# Mutating a minibinder against UPF0102 protein HUU16_20355

This site posed a mixed chemical problem: greasy leucines on a helix lay beside a strand's polar backbone, with charged side chains around both. The target was UPF0102 protein HUU16_20355 from an Omnitrophica bacterium, possibly a single domain of it. All structures and outcomes reflect a model's view of the interface, not laboratory measurements.

Target: MVRRYLTGKGLAILEQNFHTPRGEIDLIARDEATLVFIEVKMRRGNAHGAPAEAVDGRKRRRMLLAALEYLSGFPDSCDCRFDVIALAVDPQGLARLDHFPNAFEATGEDLP

Starting 86-residue binder: MTAKEKLERFAKELNGRLYEDDDLFIITLIGDPDINLAILVVGDKFTAVIINTGGKGRTFPNKDLSDKNFSKLKDFVDAVRRRRRR

Each mutant was made from the running best, initially the starting design, and compared with it. Mutated positions always belong to the binder.

## 1. T28Y, K56R

T28 grazed target G108, and K56 grazed target C80 and N102. The mutations seemed to leave predicted affinity intact and were not kept. Y28 hydrogen-bonded to the target's L111 backbone, but lost packing on target G108 may have offset this.

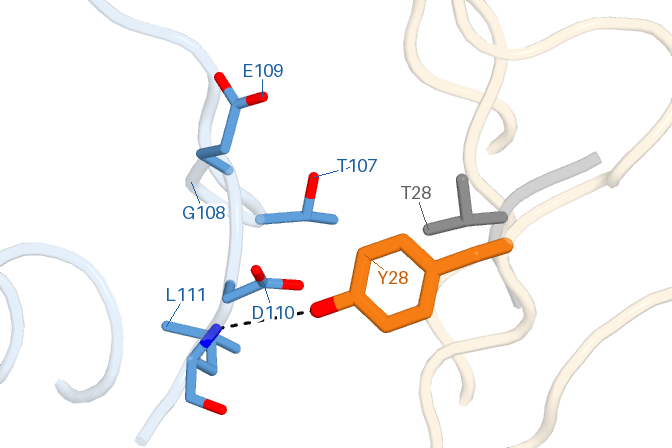
T28Y near target G108 and L111, with the old side chain gray, the new one orange and target residues blue. Each close-up shows one of several predicted models, with close polar atoms joined by dashes; only those that persist from model to model count as bonds in the text.

## 2. L24V, V42N

L24 rested on target L64, L65 and L111, while V42 brushed target R22. In the model, this pair did not change binding and was dropped. V24 reached only L65, but new contacts, including binder I51 on target L64, perhaps compensated.

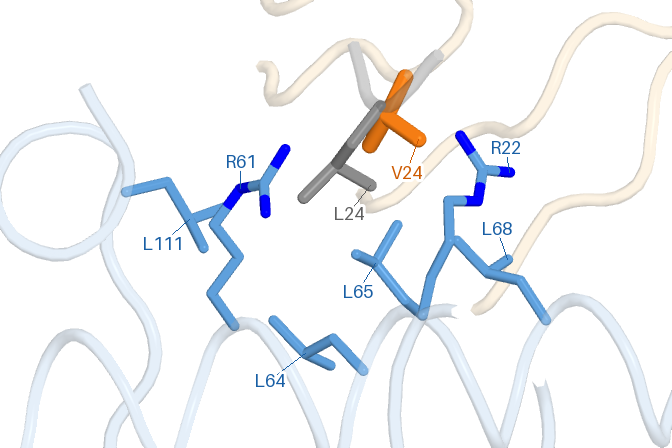
L24V beside target L64, L65 and L111.

## 3. D21T, A48E, R58V, N62H

D21 and R58 formed salt bridges with target R61 and D79, respectively. A48 grazed target L68, and N62 lay against target S72. The predicted consequence was greatly weakened binding, and the mutant was discarded. Both bridges vanished and the binder shifted; E48 also placed a charge near target leucines, a plausible further cost.

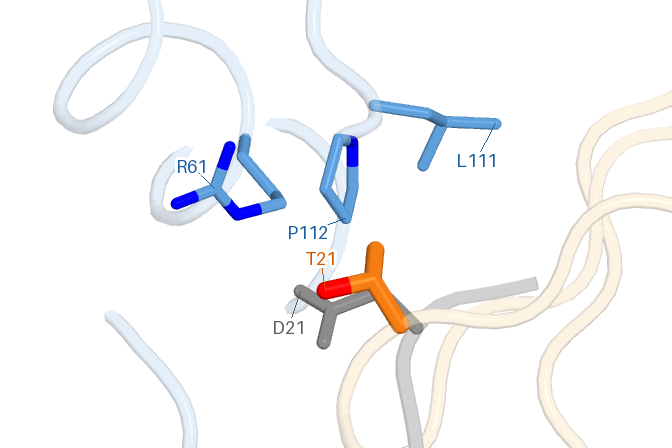
D21T near target R61, L111 and P112.

## 4. D23A, N36T

D23 formed a salt bridge with target R22, and N36 lay against target A106 and T107. These mutations seemed to enhance predicted affinity, giving a new running best. A23 gave up the bridge, while T36 hydrogen-bonded to the A106 backbone and binder V49 gained target L71 and F82. The added contacts may have outweighed an exposed charge pair, though neither mutation was tested alone.

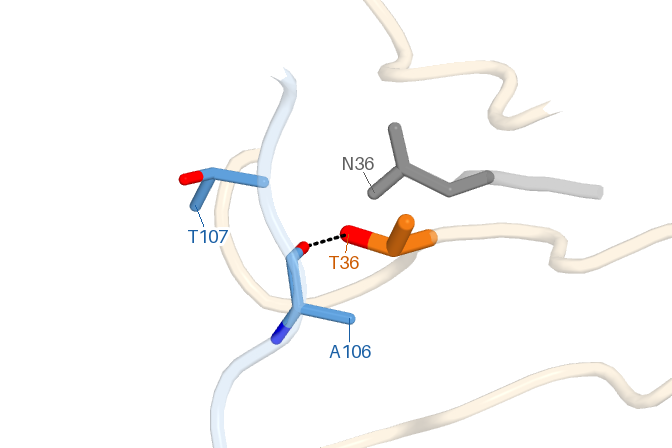
N36T beside target A106 and T107.

## 5. T47N, I50V, K56S, N62T

T47 touched target L68, L71 and S72, and I50 grazed target C80. K56 contacted target T34 and D79, and N62 met target S72. This set made no real difference to modelled binding and was not retained. N47, S56 and T62 hydrogen-bonded to target L68, N102 and S72, respectively, apparently an even exchange.

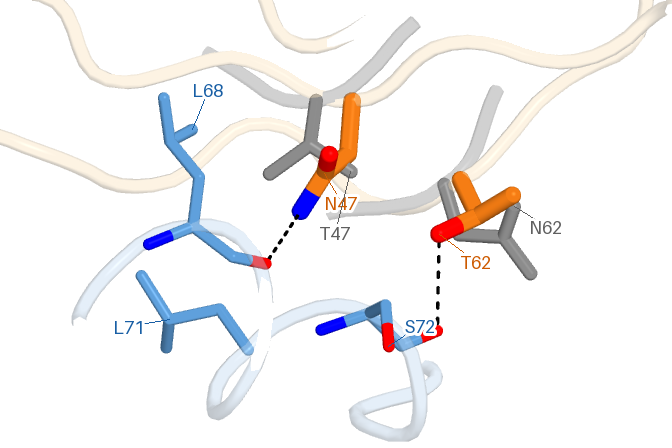
T47N and N62T near target L68, L71 and S72.

## 6. T47M, A48N, G57L, R81V

T47 contacted target L68, L71 and S72, while A48 only brushed L68. G57 paired its backbone with target C80, and binder R81 had no lasting contact. The computed consequence was strengthened binding, and this mutant became the running best.

The binder shifted: M47 left the interface, N48 hydrogen-bonded to target S72 and the L68 backbone, and binder I50 settled onto L68. L57 kept the backbone pairing and added packing on target C80 and F82, while binder D22 formed a salt bridge with target R22. Better hydrophobic coverage with satisfied polar groups was a likely reason, but no single mutation could be credited.

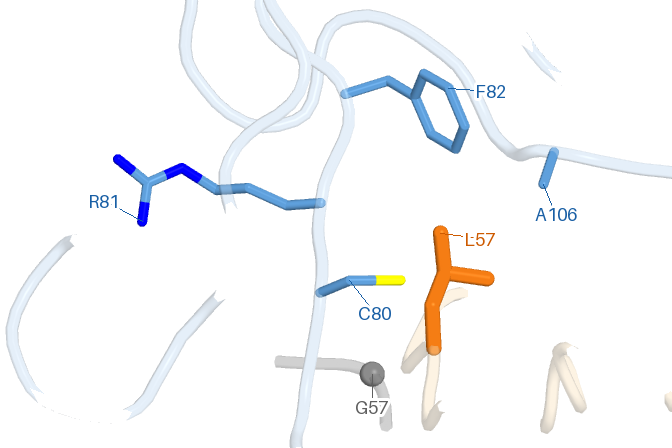
G57L beside target C80 and F82.

## 7. A23L, L24Q, V42I, P61R

A23 and V42 grazed target R22 and S72, respectively. L24 rested on target L65, and P61 nestled against target L71 and F74 through S77. The mutations seemed to diminish predicted affinity sharply and were dropped. No reliable binding arrangement emerged; replacing a compact proline with a long, charged arginine may have disrupted the loop's fit.

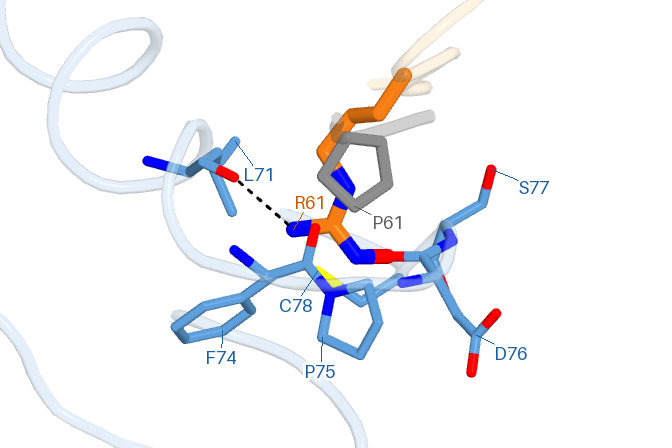
P61R near target L71, F74, P75 and D76.

## 8. A38G, N48L, V49I, T59A

A38 touched target L64 and T107, N48 hydrogen-bonded to target L68 and S72, and V49 brushed target L68 and L71. T59 packed against target L71 and C80 and hydrogen-bonded to target S77 and C78. This combination badly hurt modelled binding and was set aside. The binder could not be placed with confidence, possibly because leucine and alanine lack the hydrogen-bonding side chains they replaced.

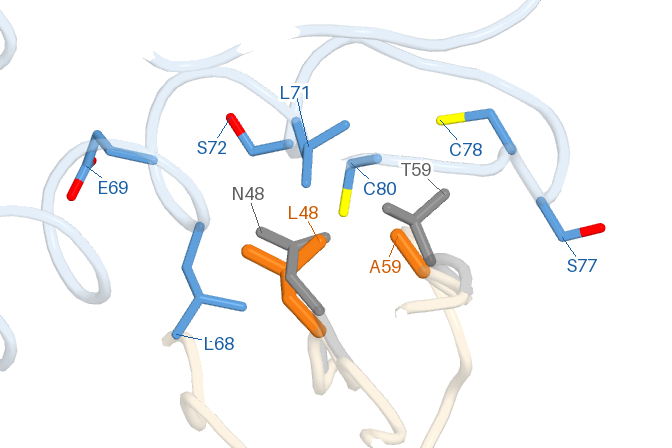
T59A and N48L near target L68, S72 and C78.

## 9. F10L, G16A

Neither F10 nor G16 made lasting target contact. The expected consequence was preserved binding, and the running best stood. The replacements also stayed clear of the target, which probably explained the tolerance.

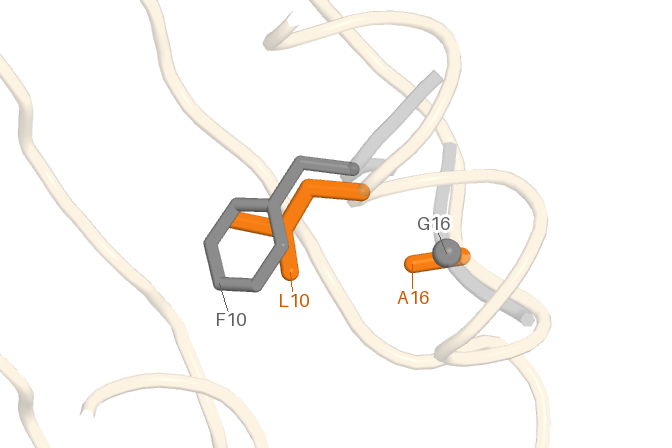
F10L and G16A, with no target residue close enough to draw.

## 10. I26P, A38L, N48L, F60L

I26 rested on target L111, A38 on target L64 and T107, and N48 on target L68, L71 and S72. F60 grazed target S77. The changes seemed to reduce predicted affinity drastically and were discarded. No dependable complex emerged. Proline may have broken the strand's hydrogen bonding, L38 may have crowded the interface, and N48's amide was again missing.

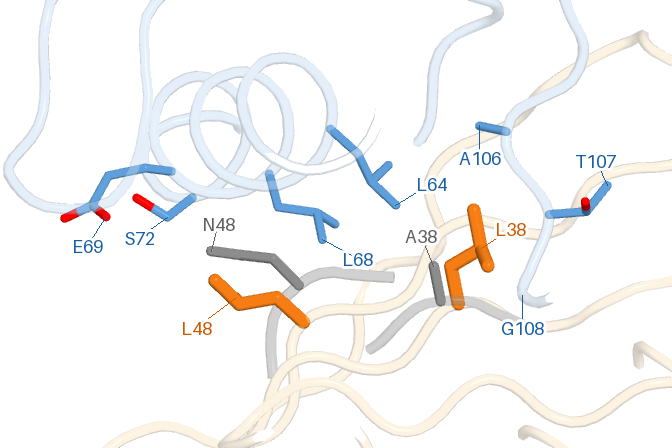
A38L and N48L near target L64, L68 and T107.

## 11. I50D, R58E

I50 lay against target L68, L71 and C80, while R58 touched target C78 and formed a salt bridge with target D79. In the model, this pair severely hurt binding and was not kept. Placement became uncertain, plausibly because D50 put a charge in a greasy patch and E58 turned attraction to D79 into repulsion.

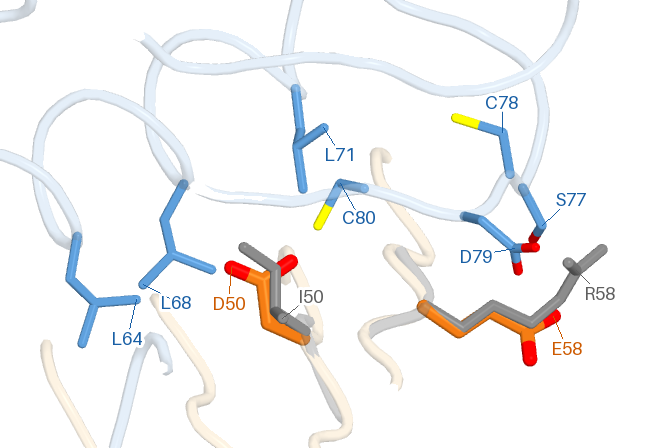
I50D and R58E laid onto the earlier design's pose, near target L68, L71 and D79.

## 12. A23E, L57W

A23 brushed target R22; L57 paired with the target's C80 backbone and packed against C80 and F82. The predicted consequence was weakened binding, so the running best stood. E23 took over the R22 salt bridge from binder D22, and W57 additionally reached target F104, while binder I50 lost C80. Tryptophan's bulk may have disturbed neighboring packing, but the contacts gave no clear explanation.

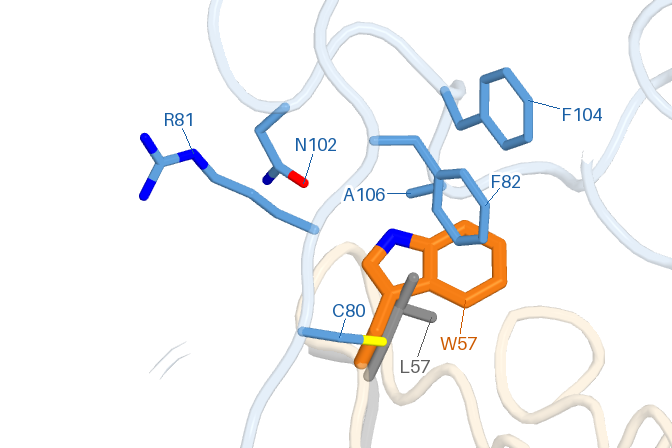
L57W beside target C80, F82 and F104.

## 13. K12R, G54D

K12 had no lasting target contact, and G54 grazed target E105. The pair seemed to leave computed affinity intact and was not carried forward. Contacts were unchanged, suggesting that D54 was too peripheral for repulsion from E105 to matter.

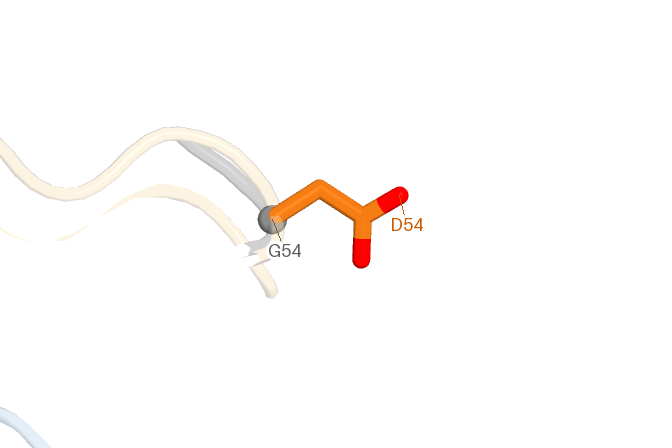
G54D, with no target residue close enough to draw.

## 14. L24Q, L57M, T59V, P61M

L24 touched target L65, and L57 touched target C80 and F82. T59 hydrogen-bonded to target S77 and C78, and P61 lay against the target's F74–S77 loop. These mutations were predicted to hurt binding greatly and were dropped. No trustworthy placement was found. Valine resembles threonine but lacks its hydroxyl, a possible cost alongside losing the proline and making position 24 polar.

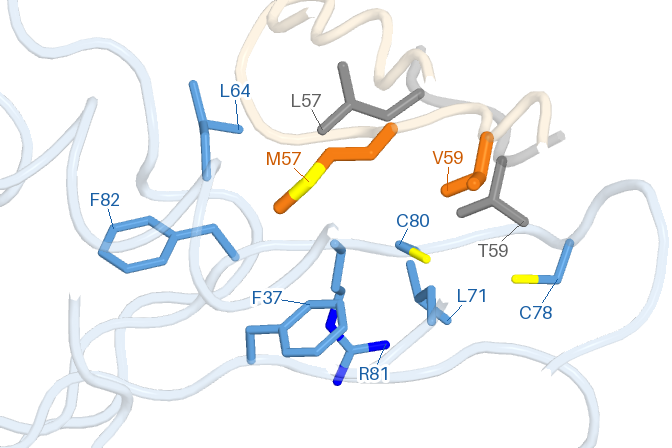
L57M and T59V near target C78, C80 and F82.

## 15. D21S, R58Q, P61I, N62R

D21 and R58 formed salt bridges with target R61 and D79. P61 fitted the target's F74–S77 loop, and N62 hydrogen-bonded to the backbone of target L71 and S72. The modelled consequence was much weaker binding, and the mutant was discarded. S21 hydrogen-bonded to target R61, but Q58 only grazed D79, I61 kept just L71 and F74, and R62 lost contact. These combined losses probably explained the decline.

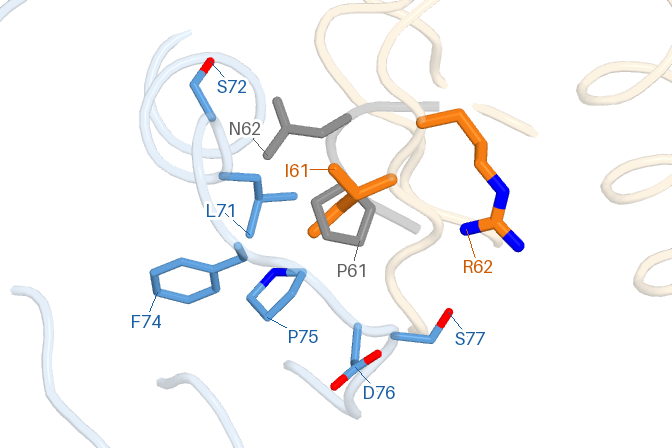
P61I and N62R near target L71, S72 and F74.

## 16. L57K, K63Y

L57 contacted target C80 and F82, and K63 brushed target S77. The mutations seemed to leave predicted affinity unchanged and were not adopted. K57 retained the backbone pairing and packing, adding a hydrogen bond to target N102 and a salt bridge with target E105. Lysine's hydrocarbon stem apparently stood in for leucine, while binder D22 and T36 lost polar contacts, perhaps cancelling any gain.

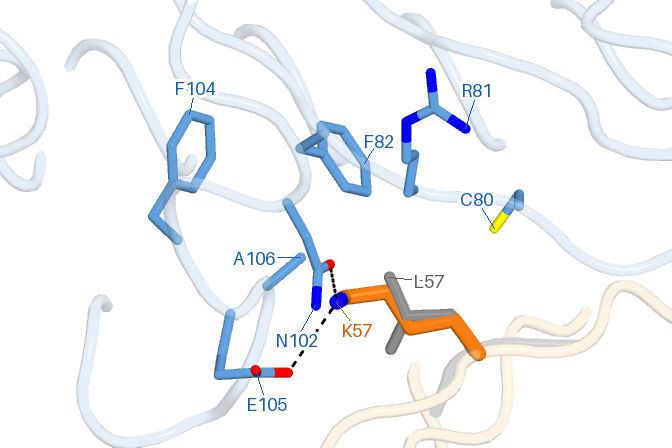
L57K near target C80, F82, N102 and E105.

## The best design and what the target favored

Mutant 6 was best overall, carrying D23A, N36T, T47M, A48N, G57L and R81V. Its interface was confidently modelled, and its predicted binding far exceeded that of the starting design.

Final binder: MTAKEKLERFAKELNGRLYEDDALFIITLIGDPDITLAILVVGDKFMNVIINTGGKLRTFPNKDLSDKNFSKLKDFVDAVVRRRRR

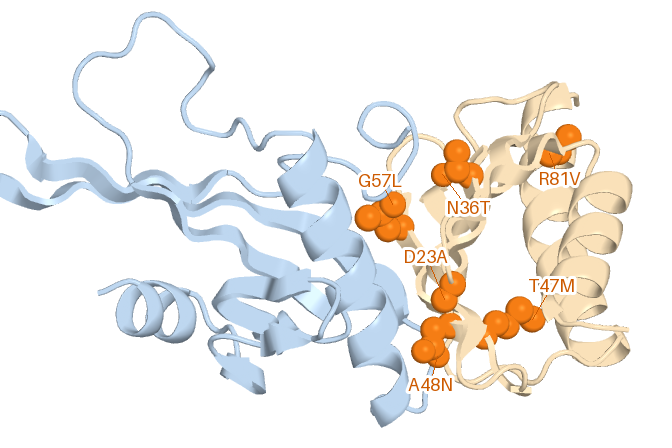
The final complex, with the target pale blue, the binder pale orange and side chains that differ from the start as orange spheres.

The predictions favored hydrophobic binder residues (L24, A38, L40 and I50) over the target's helical leucines, with N48 and N62 supplying hydrogen bonds around target S72. Binder residues 57–59 paired with the target's C78–C80 strand. Position 57 suited leucine or lysine, 58 an arginine facing target D79, 59 a hydroxyl-bearing threonine, and 61 a proline against the adjoining loop. Acidic binder residues D21 and D22 met target R61 and R22.

The predictions argued against a charge at binder position 50, proline at 26, and replacing N48, R58, T59 or P61; tryptophan at 57 was also suspect. Because mutations always came in groups, each of these preferences remained an inference.